The target is a YCII-related domain-containing protein from Suillineae.

Target sequence: MKMHHYMVWAPDYTDEGALARRMAIRPKHFIDVNKIIKQGVLKAAGGLLAPESQDAEPQDRKFVGSALIYEAESFEEARRLVEADVYWKENVWDKEKLVILPILMATTLPERAGVTQPMSEGQD

Starting minibinder sequence: SEEEEEFFAGLSDEELIAMLEEELKLLKGPFKRAKKEGASEEEQEAFKEAFFSIAQQFPGFIDEDSFDKVLAKFKPYFKNS

Predicted starting complex, target first:
């Protein structure tokens, strides 16, 4: 079975309600994404920050989008994974700006990614 | 959903409380900033609606007293001003 990797750059919409929409469904998004991380499908992912908030405390971060690397059999499967995401469905990700491209990795990817902010750590 | 139930069933009470608290912190900061920057009534209402949406996404795996404590901690920040 031949697998490929796809980079996704997913800017958020910028209307006045956009950030609130992202925050409102972030718990559901995180749960759904965690499943495909554990399945080895989502190899890398993160929230994109406005540059001025790079060193901000978590509660002060200014999210402007997402970046993801999927493992999939085809571009069509990668698109299906994007369109299944609640951020796509609920108009968090700007459907007109989102980019999916195959990526030829110059560095290794894990079989299954780890989560860098696990809720199990109980951070105050 | 079935995915949500599986996910929450795999977490301890402490982990669930921490997750809810973190999500509300992540909402509070942007809301406070938006108000400071002169956010419209519509934008502010969207943040208040997001507070209830987040609260509704956590299932009954968090014990009631702990859940109520977290909500009480954050509810004042989302009241009409």
């Amino acid at each position: 079975m031949k697998m490929h990797h796809y980079m996704v750059w997913a800017p958020d919409y910028t209307d006045e309600g956009a950030l609130a929409r992202r925050m409102a469904i972030r718990p559901k998004h995180f749960i759904d994404v965690n499943k495909i991380i554990k399945q080895g499908v989502l190899k890398a992912a993160g929230g994109l920050l406005a540059p001025e908030s790079q060193d901000a405390e978590p509660q002060d971060r200014k999210f402007v989008g997402s970046a993801l690397i999927y493992e999939a059999e085809s571009f069509e499967e990668a698109r299906r994974l994007v369109e299944a995401d609640v951020y796509w469905k609920e108009n968090v990700w700007d459907k007109e700006k989102l980019v999916i491209l195959p990526i030829l990795m110059a560095t290794t990817l894990p079989e299954r990614a780890g989560v860098t902010q696990p809720m199990s750590e109980g951070q105050d | 959903s079935e995915e949500e139930e599986e996910f929450f069933a795999g977490l301890s009470d402490e982990e669930l409380i921490a997750m809810l608290e973190e999500e509300l912190k992540l909402l509070k900061g942007p809301f406070k900033r938006a108000k400071k920057e002169g956010a419209s009534e519509e934008e502010q209402e969207a943040f208040k609606e997001a507070f209830f949406s987040i609260a509704q996404q956590f299932p009954g795996f968090i014990d009631e007293d702990s859940f109520d404590k977290v909500l009480a901690k954050f509810k004042p920040y989302f009241k009409n001003s």

All structures and outcomes here are computed by a structural model, so they are plausible predictions that no experiment has verified.

## Variant 1: position 11

p.Leu11Lys scores level with the incumbent, the starting design, and is not kept. Neither side chain makes steady contact with the target from this binder loop. Binder Met19 loses its packing against target Ile31, at no apparent cost.

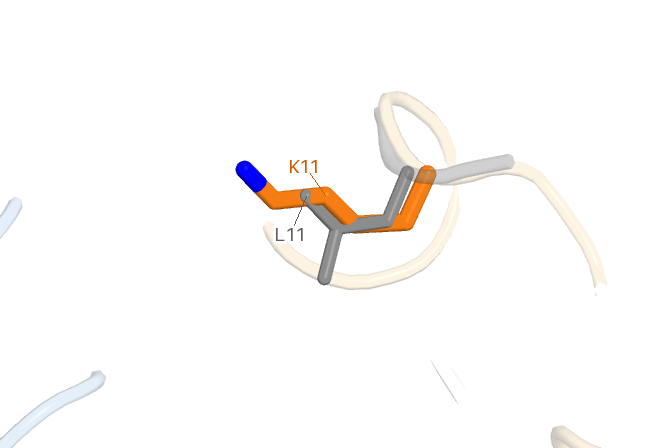
Close-up of p.Leu11Lys, with the old side chain gray and the new one orange; target residues, otherwise blue, are too distant to be drawn. Each close-up shows one of several predicted models, with close polar atoms joined by dashes; the text follows the consensus of the predictions, so the two can differ.

## Variant 2: position 23

p.Glu23Asp is predicted to be deleterious. In the binder's second helix, Glu23 forms a salt bridge with target Arg26 and packs against target Pro27. Aspartate, one methylene shorter, keeps the bridge but loses the packing, and binder Met19 leaves target Ile31 and Met119. Length seems to matter here as well as charge.

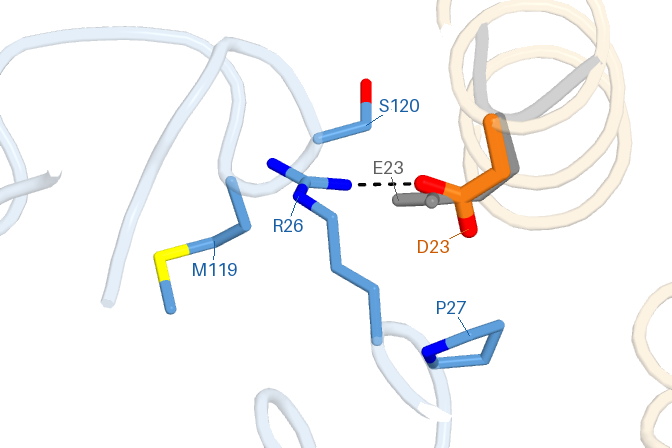
Close-up of p.Glu23Asp with target Arg26, Pro27, Met119 and Ser120.

## Variant 3: positions 15 and 43

p.Glu15Lys/p.Glu43Gln is predicted to be neutral, so the incumbent stays. Binder position 15 goes from grazing target Met119 to making no steady contact. In the third helix, Gln43 replaces a like-charge encounter with target Glu16 by a hydrogen bond to its backbone. That looks favorable, yet the pair brings no net gain.

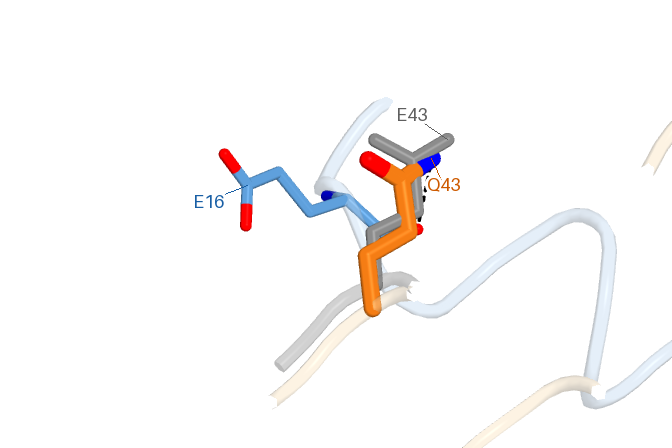
Close-up of p.Glu43Gln with target Glu16.

## Variant 4: position 4

p.Glu4Phe scores below the incumbent. Glu4, in the binder's first helix, makes a salt bridge with target Lys28 and rests against target Ile31. Phenylalanine packs against both but has no charge, and the added nonpolar contact apparently cannot make up for the ion pair.

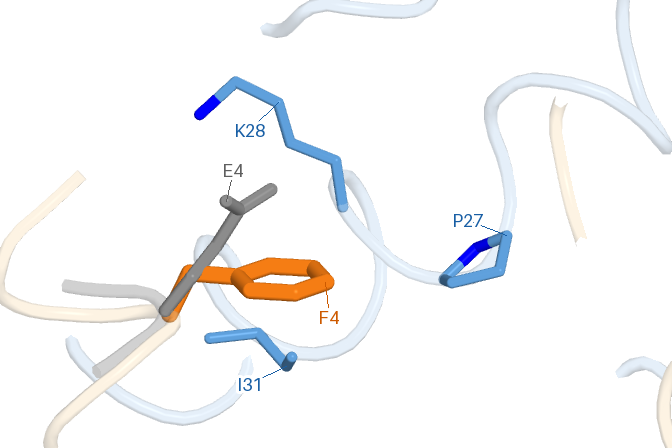
Close-up of p.Glu4Phe with target Pro27, Lys28 and Ile31.

## Variant 5: positions 26 and 33

With p.Leu26Ile/p.Arg33Lys, the design falls far below the incumbent. Both edits are in the binder's second helix. Position 26 trades target Pro58 for Met23, while Lys33 loses arginine's hydrogen bond to the backbone of target Asp60 and its packing against Lys62. These conservative swaps may loosen the hold on one stretch of the target, though their shares cannot be separated.

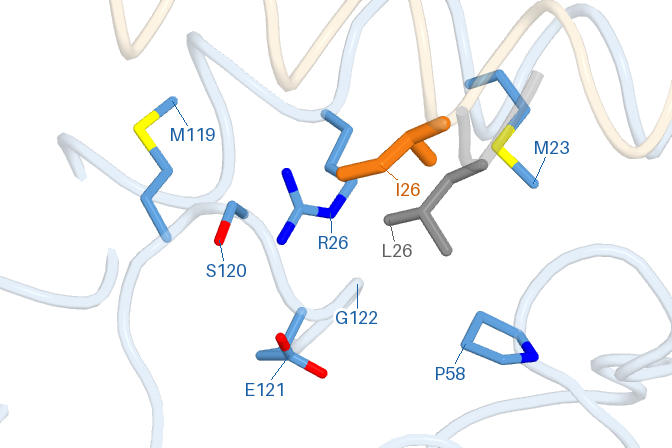
Close-up of p.Leu26Ile with target residues including Met23, Arg26 and Pro58.

## Variant 6: positions 4 and 19

The prediction for p.Glu4Arg/p.Met19Tyr is deleterious. Binder Arg4 still touches target Ile31, but a positive side chain cannot pair with target Lys28. Tyr19, in the binder's second helix, keeps target Met119 and exchanges Ile31 for Pro27. Either edit could account for the decline.

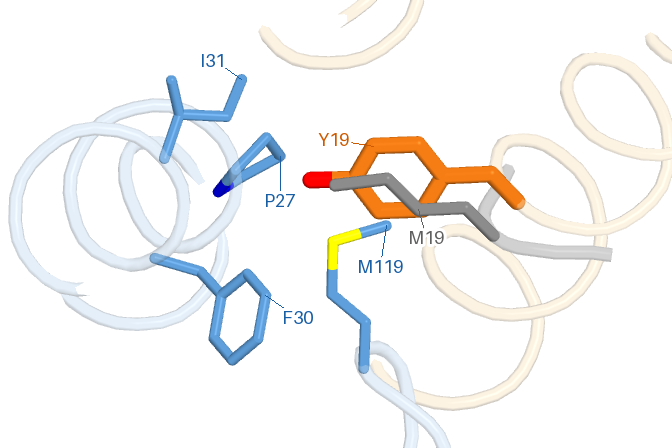
Close-up of p.Met19Tyr with target Pro27, Phe30, Ile31 and Met119.

## Variant 7: positions 15 and 19

p.Glu15Ser/p.Met19Tyr also scores below the incumbent. Binder Ser15 gives up only a marginal touch on target Met119, and Tyr19 retains Met119 without reaching Ile31. Tyrosine is common to this variant and the previous one, which suggests that flexible methionine fits better, although the edit is never tested alone.

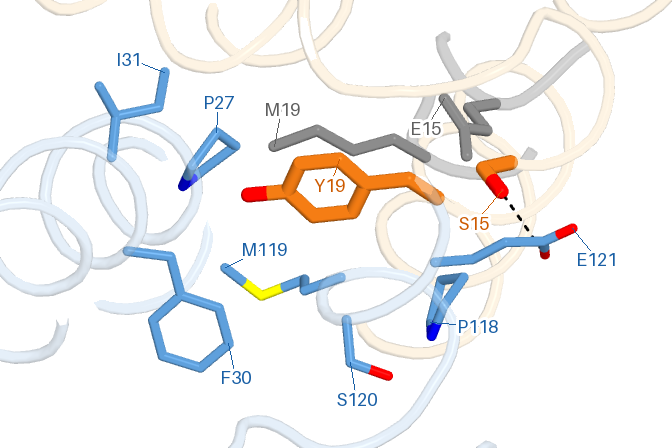
Close-up of p.Met19Tyr/p.Glu15Ser with target Pro27, Phe30, Ile31 and Pro118 to Glu121.

## Variant 8: positions 4 and 27

p.Glu4Phe/p.Leu27Ile is predicted to be strongly deleterious. Binder Phe4 spreads over target Pro27, Lys28 and Ile31, again without a salt bridge. Binder Ile27 touches target Met23 as leucine does, but binder Glu3 loses its packing on target Lys35, and binder Ser53 its hydrogen bond to target Ala24. The drop exceeds that of p.Glu4Phe alone, perhaps because β-branched isoleucine sits less well in the second helix.

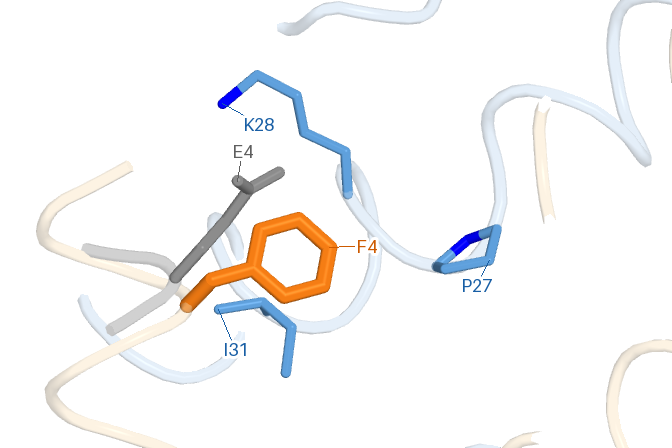
Close-up of p.Glu4Phe with target Pro27, Lys28 and Ile31.

## Variant 9: positions 26 and 53

p.Leu26Ile/p.Ser53Ala scores below the incumbent. Binder Ile26 again misses target Pro58, this time settling against target Arg26. In the third helix, Ala53 lacks the hydroxyl that bonds to the backbone of target Ala24 and hardly reaches that residue. The repeated loss of Pro58 hints that leucine's shape matters, but neither edit is isolated.

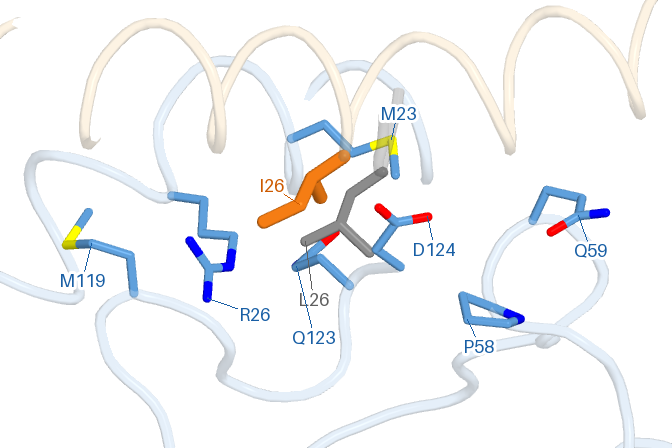
Close-up of p.Leu26Ile with target residues including Met23, Arg26, Pro58 and Gln59.

## Variant 10: position 22

p.Glu22Tyr is predicted to be beneficial and becomes the incumbent. Glu22, in the binder's second helix, has no steady partner, whereas tyrosine lies against the target loop from Pro118 to Glu121. Binder Lys25 also gains packing on target Gln59. The broad ring probably adds enough buried surface to outweigh the loss of binder Met19's contacts and Ser53's hydrogen bond.

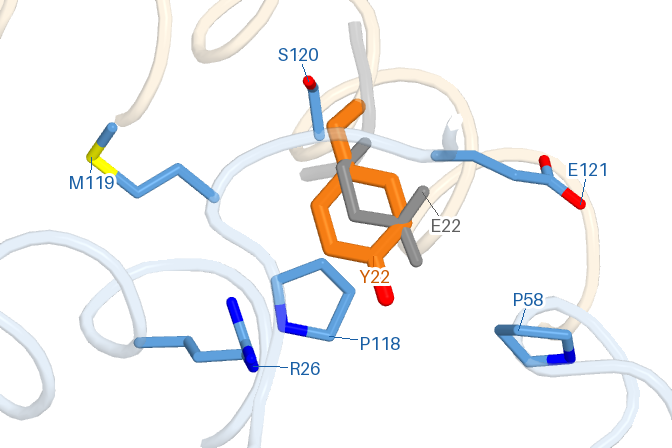
Close-up of p.Glu22Tyr with target Arg26, Pro58 and Pro118 to Glu121.

## Variant 11: positions 25 and 57

p.Lys25Glu/p.Gln57Asn scores far below the new incumbent. Reversing the charge at binder position 25 removes a salt bridge with target Glu121 and packing on Gln59. In the third helix, the shorter Asn57 loses glutamine's hydrogen bond to the backbone of target Ala24 and only brushes Pro27, which binder Phe58 also leaves. Both sites plausibly contribute.

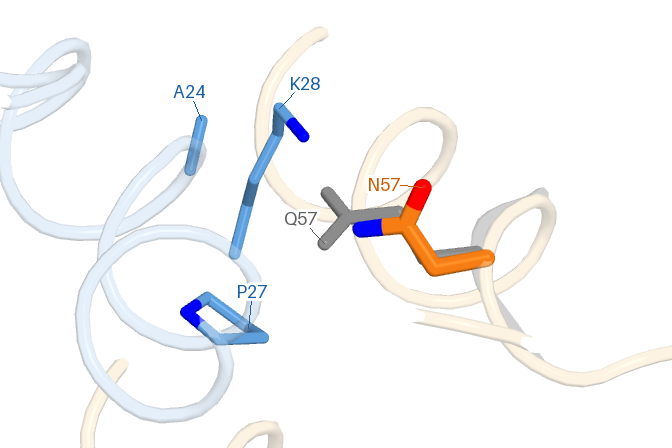
Close-up of p.Gln57Asn with target Ala24, Pro27 and Lys28.

## Variant 12: positions 33 and 57

p.Arg33Lys/p.Gln57Leu is predicted to be deleterious. Binder Lys33 scarcely reaches target Lys62, against which arginine packs. Binder Leu57 contacts target Pro27 and Lys28 but has no amide to bond with the Ala24 backbone. Binder Tyr22 and Phe58 lose contacts too, so the cost may be spread across the interface.

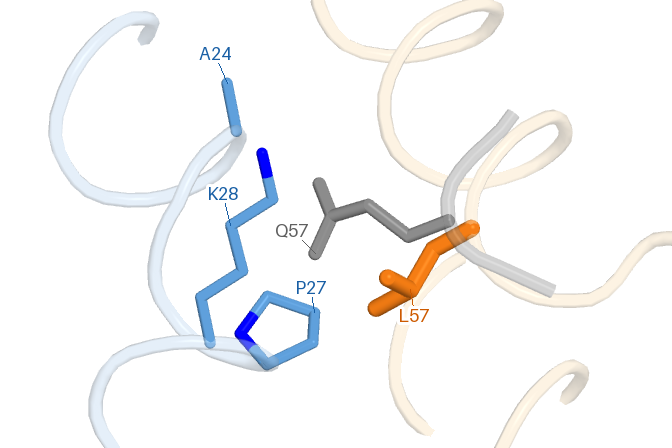
Close-up of p.Gln57Leu with target Ala24, Pro27 and Lys28.

## Variant 13: position 47

On its own, p.Phe47Val scores below the incumbent. Phe47, in the binder's third helix, covers target Leu19 and Ala20, while valine only grazes Ala20. The smaller side chain likely leaves this nonpolar patch underfilled, despite a new hydrogen bond elsewhere from binder Tyr22 to target Arg61.

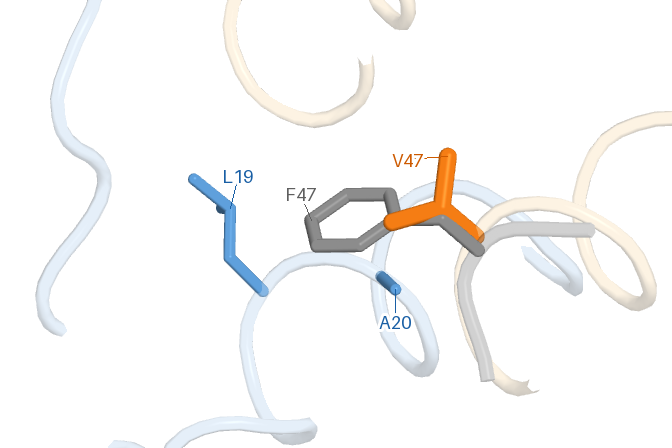
Close-up of p.Phe47Val with target Leu19 and Ala20.

## Variant 14: positions 23 and 47

p.Glu23Val/p.Phe47Leu is predicted to be strongly deleterious. The model cannot place this binder reliably, so its new contacts are unknown. Valine cannot form binder Glu23's salt bridge with target Arg26, and leucine removes the ring that covers target Leu19 and Ala20. Weakening both sites together may explain the result.

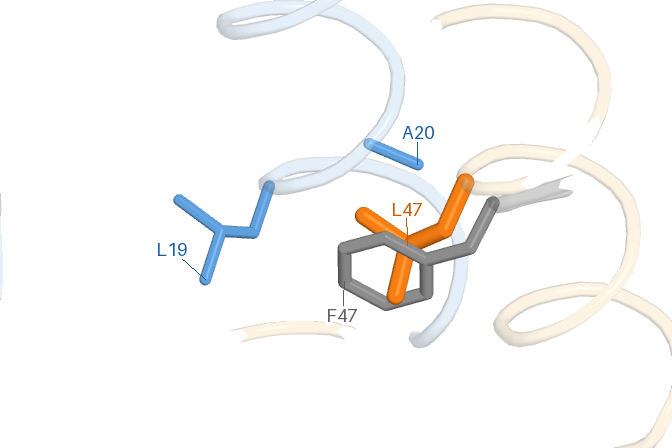
Close-up of p.Phe47Leu, laid onto the incumbent's pose, with target Leu19 and Ala20.

## Variant 15: positions 3 and 47

p.Glu3Thr/p.Phe47Tyr scores above the incumbent and replaces it. In the binder's first helix, Thr3 swaps a salt bridge with target Lys35 for a hydrogen bond and keeps the packing. Binder Tyr47 stays on target Ala20 but leaves Leu19, while binder Met19 regains target Ile31 and Met119. These contacts do not clearly explain the gain, and neither edit can be credited alone.

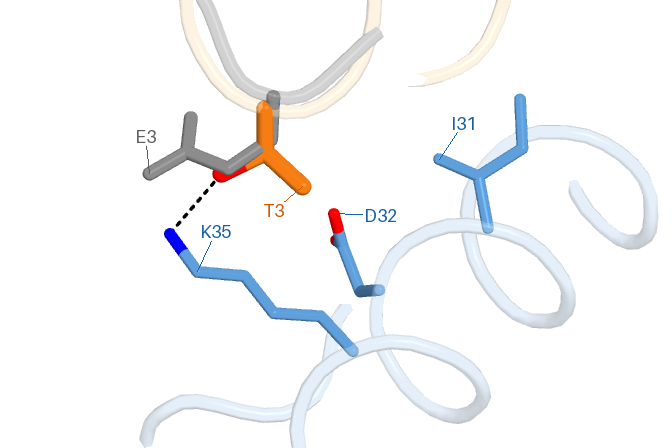
Close-up of p.Glu3Thr with target Ile31, Asp32 and Lys35.

## Variant 16: position 4

Against this incumbent, p.Glu4Val is predicted to be deleterious. Binder Val4 keeps target Ile31 but loses both the packing and the salt bridge with Lys28, and binder Leu11 slips off target Met119. Phenylalanine, arginine and valine all lack the ion pair, making it the likeliest reason that glutamate is preferred.

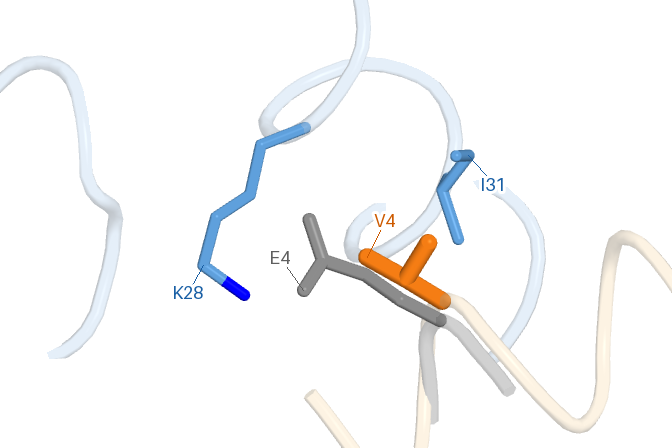
Close-up of p.Glu4Val with target Lys28 and Ile31.

## Variant 17: positions 4 and 30

p.Glu4Val/p.Pro30Ala scores far below the incumbent. Binder Val4 again loses target Lys28. In the second helix, Pro30 packs against target Leu19, whereas alanine meets Met23, and binder Thr3 detaches from target Lys35. The decline is steeper than with p.Glu4Val alone, suggesting that proline helps shape this helix to the target.

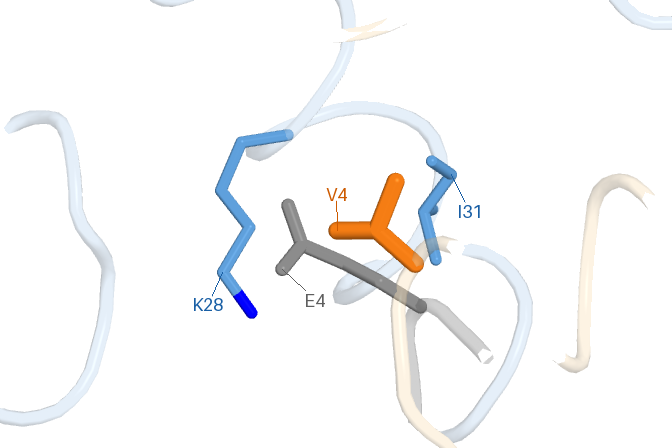
Close-up of p.Glu4Val with target Lys28 and Ile31.

## The resulting design

The best design is variant 15, carrying p.Glu3Thr/p.Glu22Tyr/p.Phe47Tyr. It scores far above the starting design, and its interface is predicted with confidence.

Final sequence: SETEEEFFAGLSDEELIAMLEYELKLLKGPFKRAKKEGASEEEQEAYKEAFFSIAQQFPGFIDEDSFDKVLAKFKPYFKNS

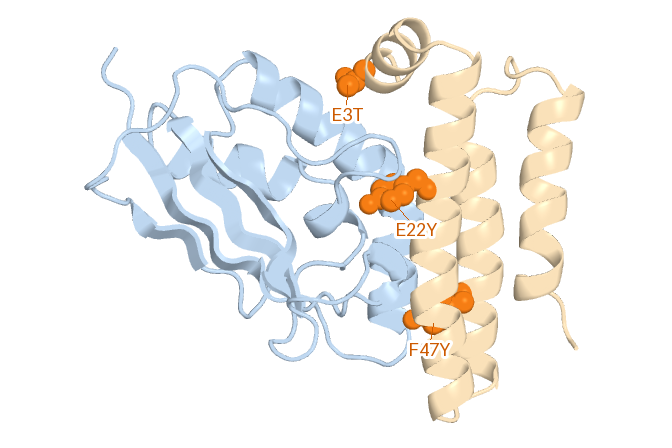
The whole final complex, with the target pale blue, the binder pale orange and the side chains that differ from the start as orange spheres.

## What the target wants

The predictions favor nonpolar cover along the target's helical face from Leu19 to Lys35. Binder Phe7, Phe8 and Met19 meet target Ile31, and binder Ile54 and Phe58 meet target Pro27, though of these only Met19 is varied. An aromatic ring at binder position 47 suits target Ala20. Tyrosine at binder position 22, against the target's Met119 loop, is the one edit shown to help by itself.

Around this core, they favor glutamate at binder positions 4 and 23, facing target Lys28 and Arg26. Evidence from paired edits also supports binder Gln57 and Arg33, which reach the target backbone, along with Lys25, Leu26, Leu27 and Pro30 in the second helix and Thr3 beside target Lys35. Binder positions 11, 15 and 43 appear more tolerant.

They argue against replacing the acids at binder positions 4 and 23 with nonpolar residues, shortening side chains at 23, 47 or 57, and placing tyrosine at 19. Even leucine to isoleucine and arginine to lysine warrant caution, since every variant containing either swap is predicted to be deleterious.